Changing a nanobody against the p47 SEP domain, step by step

The target was the SEP domain of human NSFL1 cofactor p47: DVHVVLKLWKSGFSLDNGELRSYQDPSNAQFLESIRRGEVPAELRRLAHGGQVNLDMEDHRDEDFV

The starting nanobody, numbered sequentially and not by an antibody scheme, was: EVQLVESGGGVVQPGGSLRLSCAASGFAISDANLYWYRQAAGIERELIASIRDGEPISYVDSVKGRFTISRDNSENTMYLQMNSLRAEDTGLYYCTATLRERLSPHFIRLIEYWGQGTLVTVSS

Structure prediction before any mutation:
């Protein structure tokens, strides 16, 4: 099983302790669109190797990336 | 506790039909995006049919015109009608559901649930 925390920041999002991913990048926009539609993005499904994916989204859009 | 339980698999000759059921508990299927996957030996799981809120029902090309996905919200059950079955359709069939939960104004959870699978064997 895979558990991912997605944090939405002013200028992009991060996954767990990863780098800031810009909202302006088309592949990142596609990733977020999948979530908006209620789907697990293909990137995360590949990480799970057929296991369950749990995605928690935290809204930090008033904050700069830390 | 959320559960998805598939049933209806079995052994059938080419050209035959089967109807798979996916009984859900612990959530209302009207609140979820719903999918059927299949897995043949030695191959990765393949998405074959979906019901997504606000979207047309979709199928992978290899099953279009032969398989029909449907749901009955009052029975909390999803179905897959499989007609004109071929040897290539042999595999383990899974139903899945993806739920979105708003836990607070600033916290949303997306969870994917899988059934245990039901085996479909098409042999001459």
């Amino acid at each position: 099983d895979v558990h991912v925390v997605l944090k939405l920041w002013k200028s992009g999002f991060s996954l767990d302790n990863g780098e800031l991913r810009s909202y302006q990048d088309p592949s990142n926009a596609q990733f977020l669109e999948s979530i908006r539609r209620g789907e697990v993005p293909a990137e995360l499904r590949r990480l799970a190797h057929g296991g369950q994916v749990n995605l928690d989204m935290e809204d930090h859009r008033d904050e700069d990336f830390v | 506790e959320v559960q998805l339980v598939e049933s209806g698999g079995g052994v059938v000759q080419p050209g035959g039909s089967l109807r798979l059921s996916c009984a859900a508990s612990g959530f209302a299927i009207s609140d979820a995006n719903l999918y059927w996957y299949r897995q043949a030996a030695g191959i990765e799981r393949e998405l074959i049919a979906s019901i997504r809120d606000g979207e047309p029902i979709s199928y992978v090309d290899s099953v279009k015109g032969r398989f029909t996905i449907s749901r009955d919200n009052s029975e909390n059950t999803m179905y897959l009608q499989m007609n004109s079955l071929r040897a290539e359709d042999t595999g383990l069939y899974y139903c899945t559901a993806t739920l979105r939960e708003r836990l607070s104004p600033h916290f949303i959870r997306l969870i994917e649930y899988w059934g245990q699978g039901t085996l479909v064997t098409v042999s001459s």

All structures and outcomes here were computed, not measured, with each effect judged by comparing predicted interfaces.

The first step was F107R, in the nanobody's CDR3 loop, where phenylalanine lay against the target's acidic D56 and E58. The variant came out ahead in the prediction and became the incumbent, the design on which further changes were made. Arginine kept the contact with E58 and added a salt bridge to D56. A flexible side chain probably suited this charged surface better than an aromatic ring.

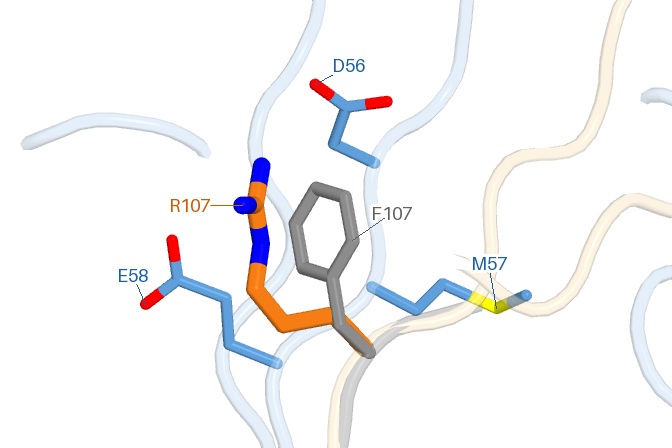
F107R beside target D56, M57 and E58, with the old side chain in gray, the new one in orange and target residues in blue. Only one of the repeated predictions is pictured each time, with dashes for its possible hydrogen bonds; the discussion ignores those that don't recur across predictions.

Next, R107K put lysine in place of the arginine that paired with target D56 and touched E58. Predicted binding was about the same, and the incumbent stayed. Lysine still rested on E58 but made no salt bridge, which suggested that the bridge contributed little.

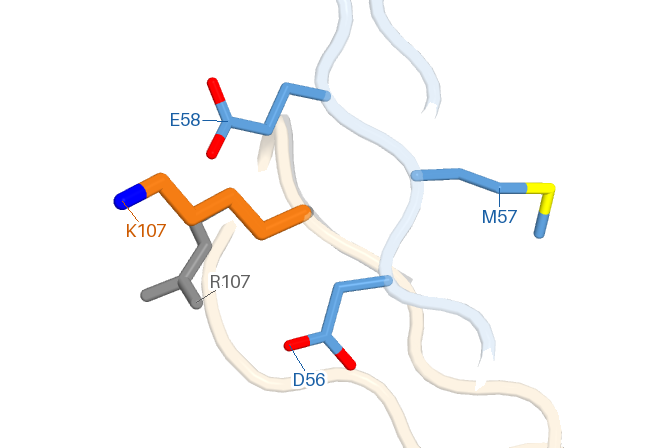
R107K with target D56, M57 and E58.

R107M took the charge away from that same position beside target D56 and E58. The model rated the two designs about level, so arginine was kept. Methionine touched only E58, and the nanobody's R109 stopped packing against D56. Since arginine, lysine and methionine fared alike, the earlier gain may have owed more to losing the ring than to adding a charge.

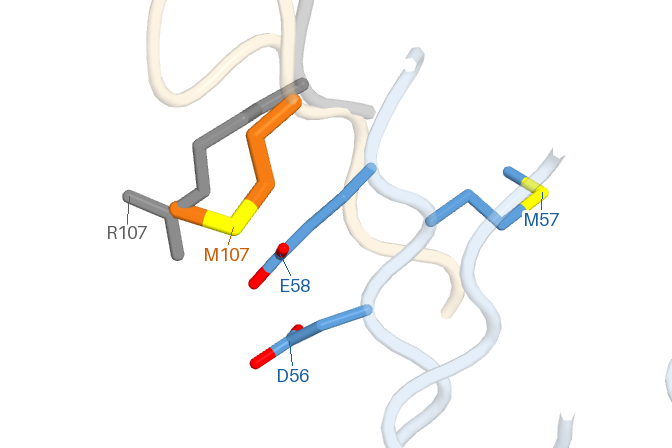
R107M near target D56, M57 and E58.

The following step combined two CDR3 changes, R109D and Y113N. R109 had leaned on target D56 and formed a salt bridge with it, while Y113 only grazed target Q52. The pair was predicted to diminish binding sharply and was dropped. The model could not place this variant reliably, so its contacts were unknown. An aspartate facing D56 would plausibly be repelled, but the effects of the two changes could not be separated.

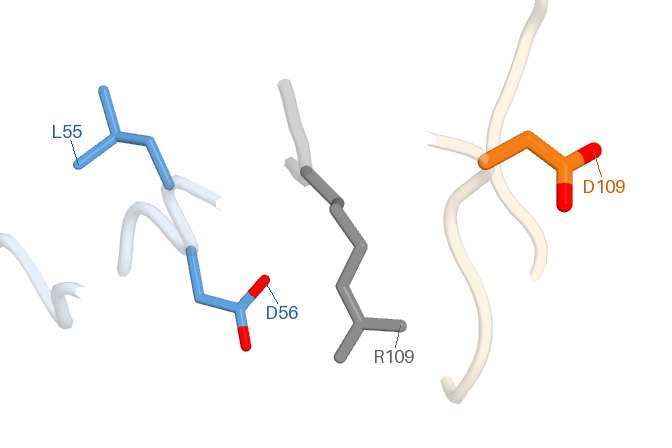
R109D by target L55 and D56, with the variant laid onto the earlier design's pose.

L110M changed a CDR3 leucine that sat against target G38 and L55 and shared a backbone hydrogen bond with L55. It made no real difference to the prediction, and leucine stayed. Methionine preserved those contacts and also reached target V40, while the nanobody's N33 and E55 lost their links to target R37. The site seemed to accept either nonaromatic, hydrophobic side chain.

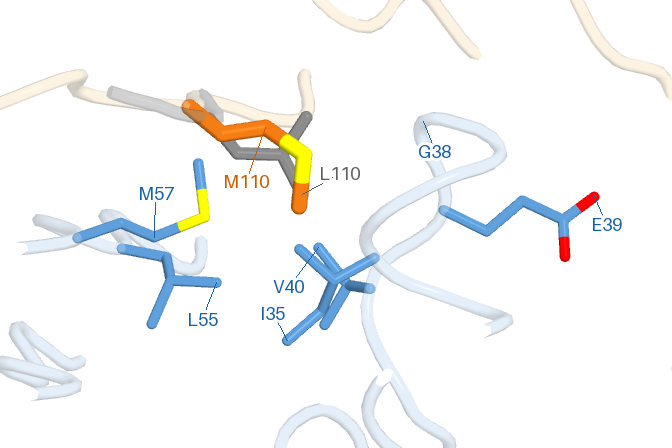
L110M among target I35, G38, E39, V40, L55 and M57.

R109K exchanged one positive residue for another at the CDR3 position paired with target D56. This was a predicted loss, and arginine was retained. Lysine lay against target N54 instead of D56, and the nanobody's I108 lost its packing with target M57. Positive charge alone was evidently not enough. A likely explanation was that lysine gave up arginine's polar contact without forming another.

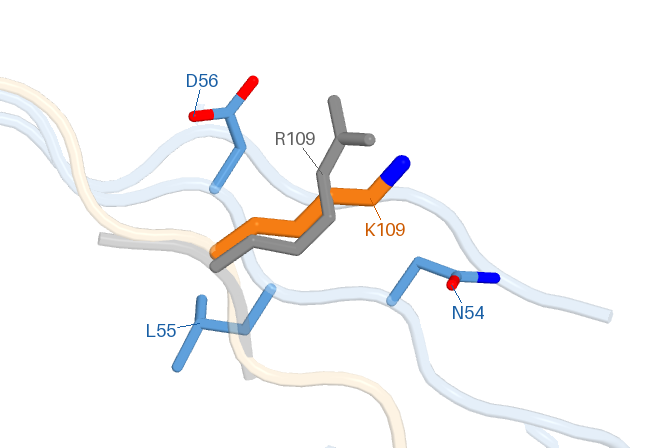
R109K alongside target N54, L55 and D56.

Then came E112L, further along CDR3. The glutamate had touched target V40, formed a salt bridge with the target's helical R45, and bonded backbone to backbone with target V53. The change was predicted to stabilize the complex, and the variant became the incumbent. Leucine kept the backbone bond and nestled against V40, V53 and R45. Elsewhere, the nanobody's E44 and R107 gained salt bridges to target R46 and E58, while its Y37 and E55 lost polar contacts. Two valines and the carbon stem of an arginine make a fairly greasy patch, and covering it was probably worth more than the lost charge pair.

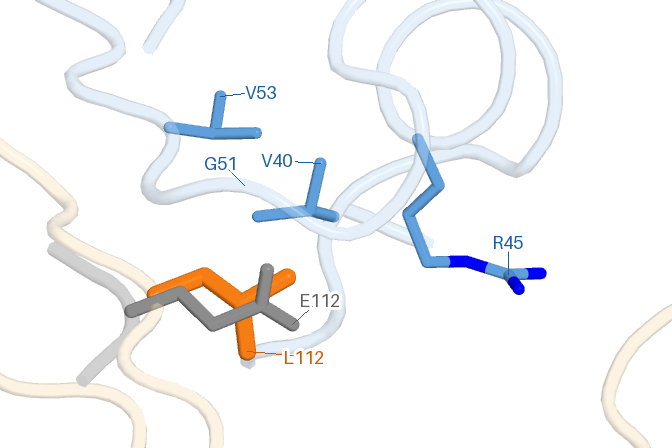
E112L with target V40, R45, G51 and V53.

N33D in CDR1 was tried together with Y113F in CDR3. N33 had only brushed target R37 and G38, and Y113 rested on target Q52. By the model, the variant was less likely to bind, so neither change was carried forward. Phenylalanine still lay on Q52, but aspartate found no lasting partner, and the nanobody's Y35 and R52 lost contacts with target E39. A new negative charge near E39 may have unsettled that area, though the missing tyrosine hydroxyl could also have mattered.

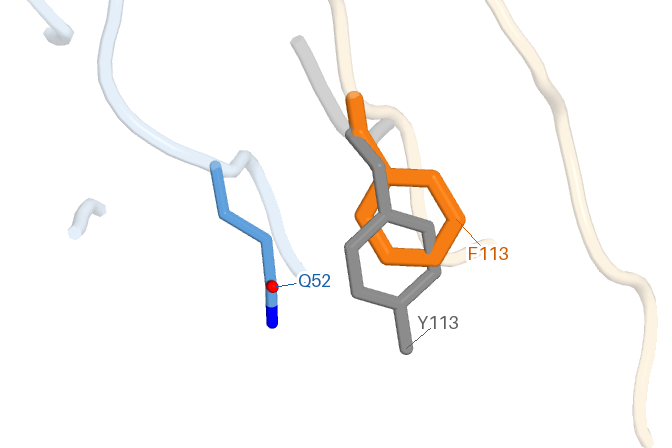
Y113F next to target Q52.

Another double step joined R52E in CDR2 with R109Y in CDR3. The nanobody's R52 had touched target R37 and paired with E39, while R109 paired with target D56. This variant came out far behind in the prediction and was set aside. The glutamate formed a salt bridge with R37, and the tyrosine spread over target N54, L55 and D56, hydrogen bonding to N54. However, both original salt bridges were gone, as was the one from R107 to target E58. Those losses or the ring's bulk could have been responsible, and neither change could be blamed alone.

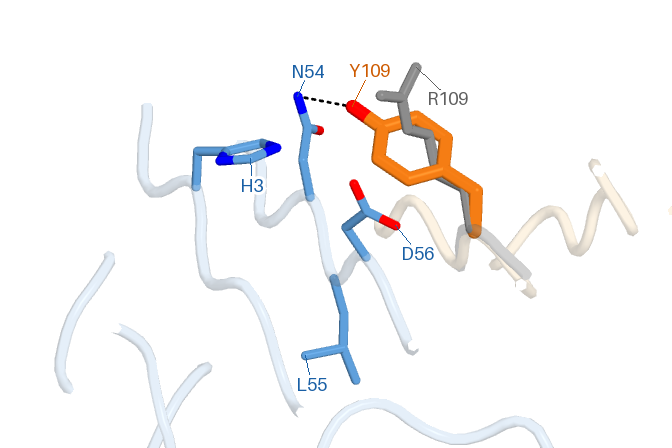
R109Y with target H3, N54, L55 and D56.

R109W, on its own, replaced the arginine that bridged to target D56 with tryptophan. It was predicted to destabilize the complex greatly, and the incumbent held. Tryptophan lay on D56 and even hydrogen bonded to it, but the salt bridge disappeared, along with the one between the nanobody's R107 and target E58. A large, rigid ring appeared to fit poorly on this polar stretch of strand, despite making contacts there.

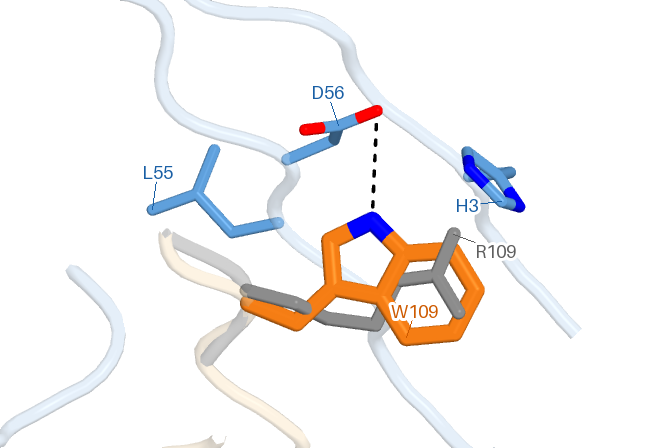
R109W beside target H3, L55 and D56.

I111H altered a CDR3 isoleucine that lay across two polar target residues, Q52 and N54. The change was predicted to diminish binding and was not kept. Histidine made a hydrogen bond to N54 but no longer packed against either residue. The new bond apparently did not repay the loss of a close fit.

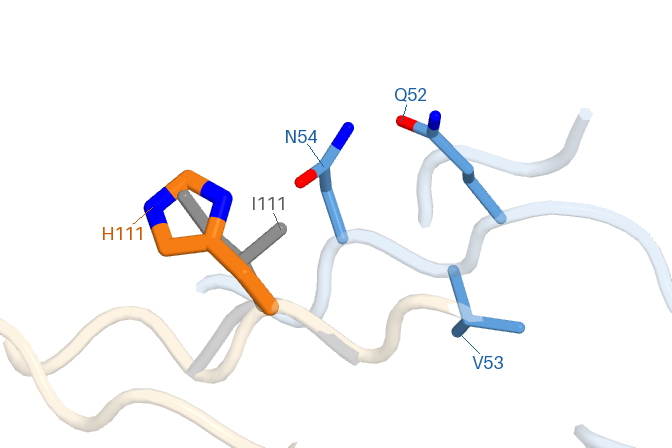
I111H near target Q52, V53 and N54.

I111T put threonine in place of that same isoleucine over target Q52 and N54. The result was a predicted gain and a new incumbent. Threonine hydrogen bonded to N54 while staying against Q52. Elsewhere, the nanobody's E55, R100 and L110 picked up contacts with target R37, I35 and V40, respectively, and its E44 and R107 each lost a salt bridge. Threonine branches close to the backbone, as isoleucine does, so it probably preserved the fit while offering a hydroxyl to polar neighbors.

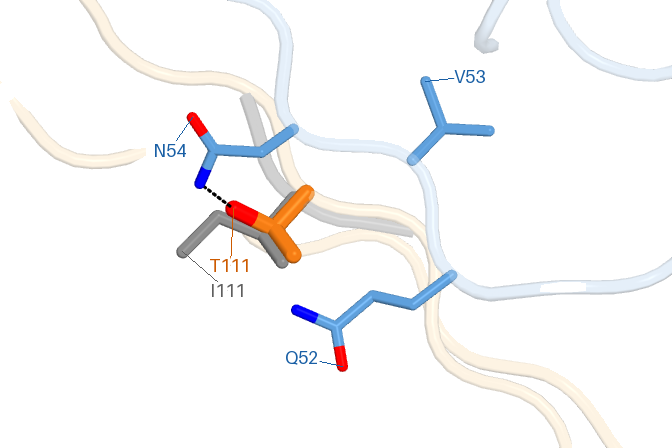
I111T near target Q52, V53 and N54.

The next step paired Y35H in CDR1 with I108S in CDR3. Y35 had rested on target E39, and I108 had met target M57 through both side-chain packing and a backbone hydrogen bond. Together the changes were predicted to boost binding, and both entered the incumbent. Histidine stayed against E39 and added a hydrogen bond to it, while serine kept only the backbone bond to M57. The nanobody's L110 also gained contact with target I35, and its R52 with target R37. A better partner for E39 may have helped, as may a smaller residue letting CDR3 settle, but neither change was tested alone.

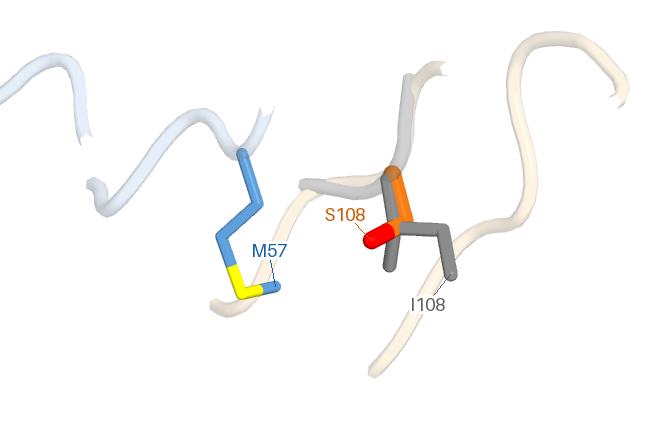
I108S beside target M57.

H106Y changed a CDR3 histidine that lay against target D59 and was tied to it by a backbone hydrogen bond. The prediction was essentially unchanged, so histidine remained. Tyrosine made the same contacts with D59, as might be expected if the main chain did most of the work here.

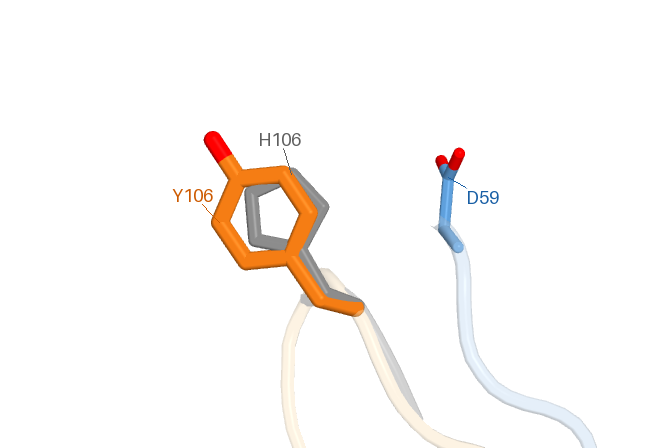
H106Y next to target D59.

R109N placed a short, neutral amide where arginine now touched target N54 and still bridged to D56. The variant drew roughly level in the prediction, and the incumbent was kept. Asparagine hydrogen bonded to N54 and to the backbone of target L55. The salt bridge was therefore replaceable, at least in this incumbent, perhaps because a compact side chain could supply other polar bonds to the strand without a ring's bulk.

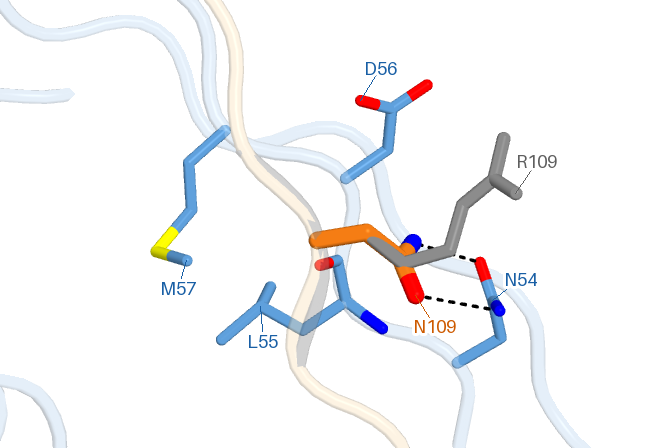
R109N with target N54, L55, D56 and M57.

H106R returned to the histidine lying along target D59. The model showed neither a clear gain nor a clear loss, and histidine again stayed. Arginine retained the contacts with D59, added a hydrogen bond to its backbone and formed a salt bridge with target D62. Meanwhile, the nanobody's framework R45 lost its hold on target G50. These shifts may have cancelled out, or the added bonds may have been too exposed to water to count for much.

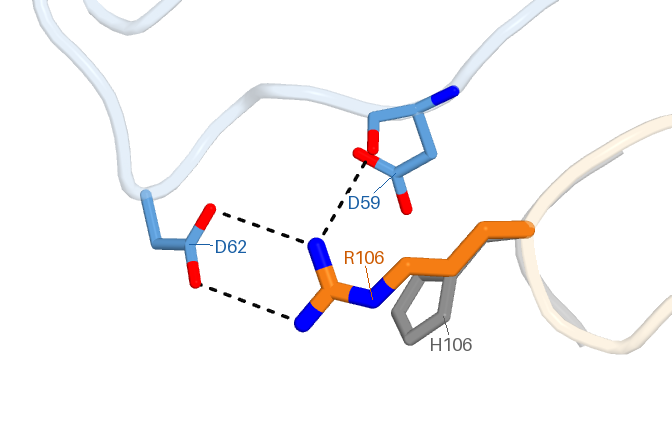
H106R with target D59 and D62.

L110F introduced a ring in place of the CDR3 leucine, which by now was surrounded by target I35, G38, E39 and V40 and still bonded to the backbone of L55. A large predicted loss followed, and leucine was retained. Phenylalanine kept the backbone bond and touched I35, G38 and M57, but left E39 and V40. The nanobody's R45 and R100 also lost their hydrogen bonds to target G50 and I35. Given that flexible methionine had been tolerated, the ring was probably too wide and stiff for the site and shifted the surrounding interface.

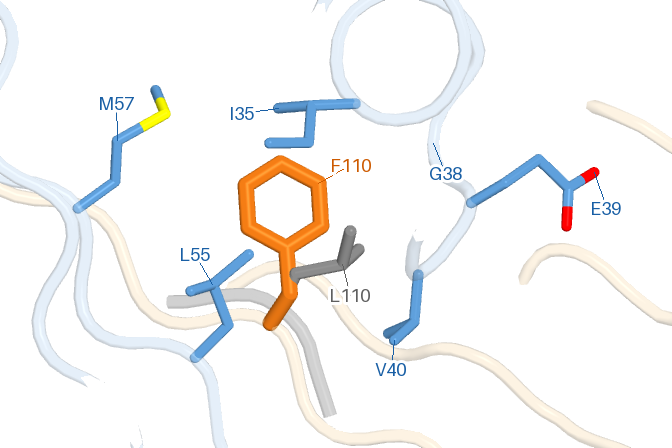
L110F among target I35, G38, E39, V40, L55 and M57.

The best design overall carried Y35H, F107R, I108S, I111T and E112L, and it came out far ahead of the starting nanobody in the prediction. Its sequence was: EVQLVESGGGVVQPGGSLRLSCAASGFAISDANLHWYRQAAGIERELIASIRDGEPISYVDSVKGRFTISRDNSENTMYLQMNSLRAEDTGLYYCTATLRERLSPHRSRLTLYWGQGTLVTVSS

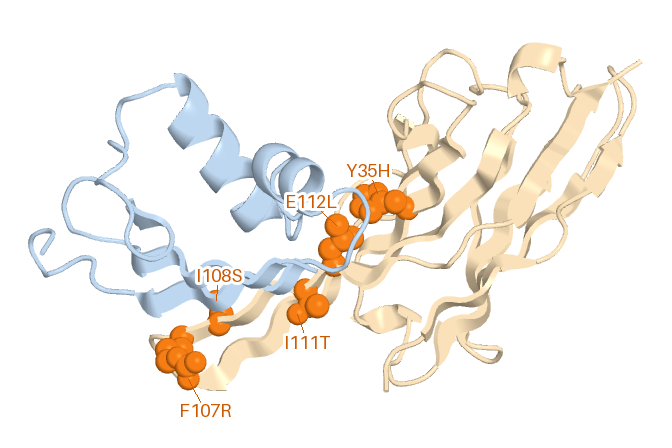
The whole final complex, with the target in pale blue, the nanobody in pale orange and the side chains that differ from the start as orange spheres.

Taken together, the predictions favored a binder whose CDR3 ran along the target's strand, with nanobody positions 106, 108, 110 and 112 making backbone hydrogen bonds to target D59, M57, L55 and V53. Positions 110 and 112 did best with hydrophobic side chains near target V40: leucine or methionine at 110, and leucine over glutamate at 112. Between them, 111 favored a small, branched, polar threonine against target Q52. Position 109 was best served by arginine or asparagine, each making polar bonds to the strand. Position 107 accepted any of the long, flexible residues tried, and 106 was tolerant too.

Outside CDR3, the favored design met target E39 with the nanobody's N33, H35 and R52, although histidine at 35 was only tested alongside serine at 108. The predictions argued against aromatic rings at nanobody positions 107, 109 and 110, lysine at 109 and histidine at 111. Acidic residues at 33, 52 and 109 also looked unfavorable, with less certainty, because each came with a second change.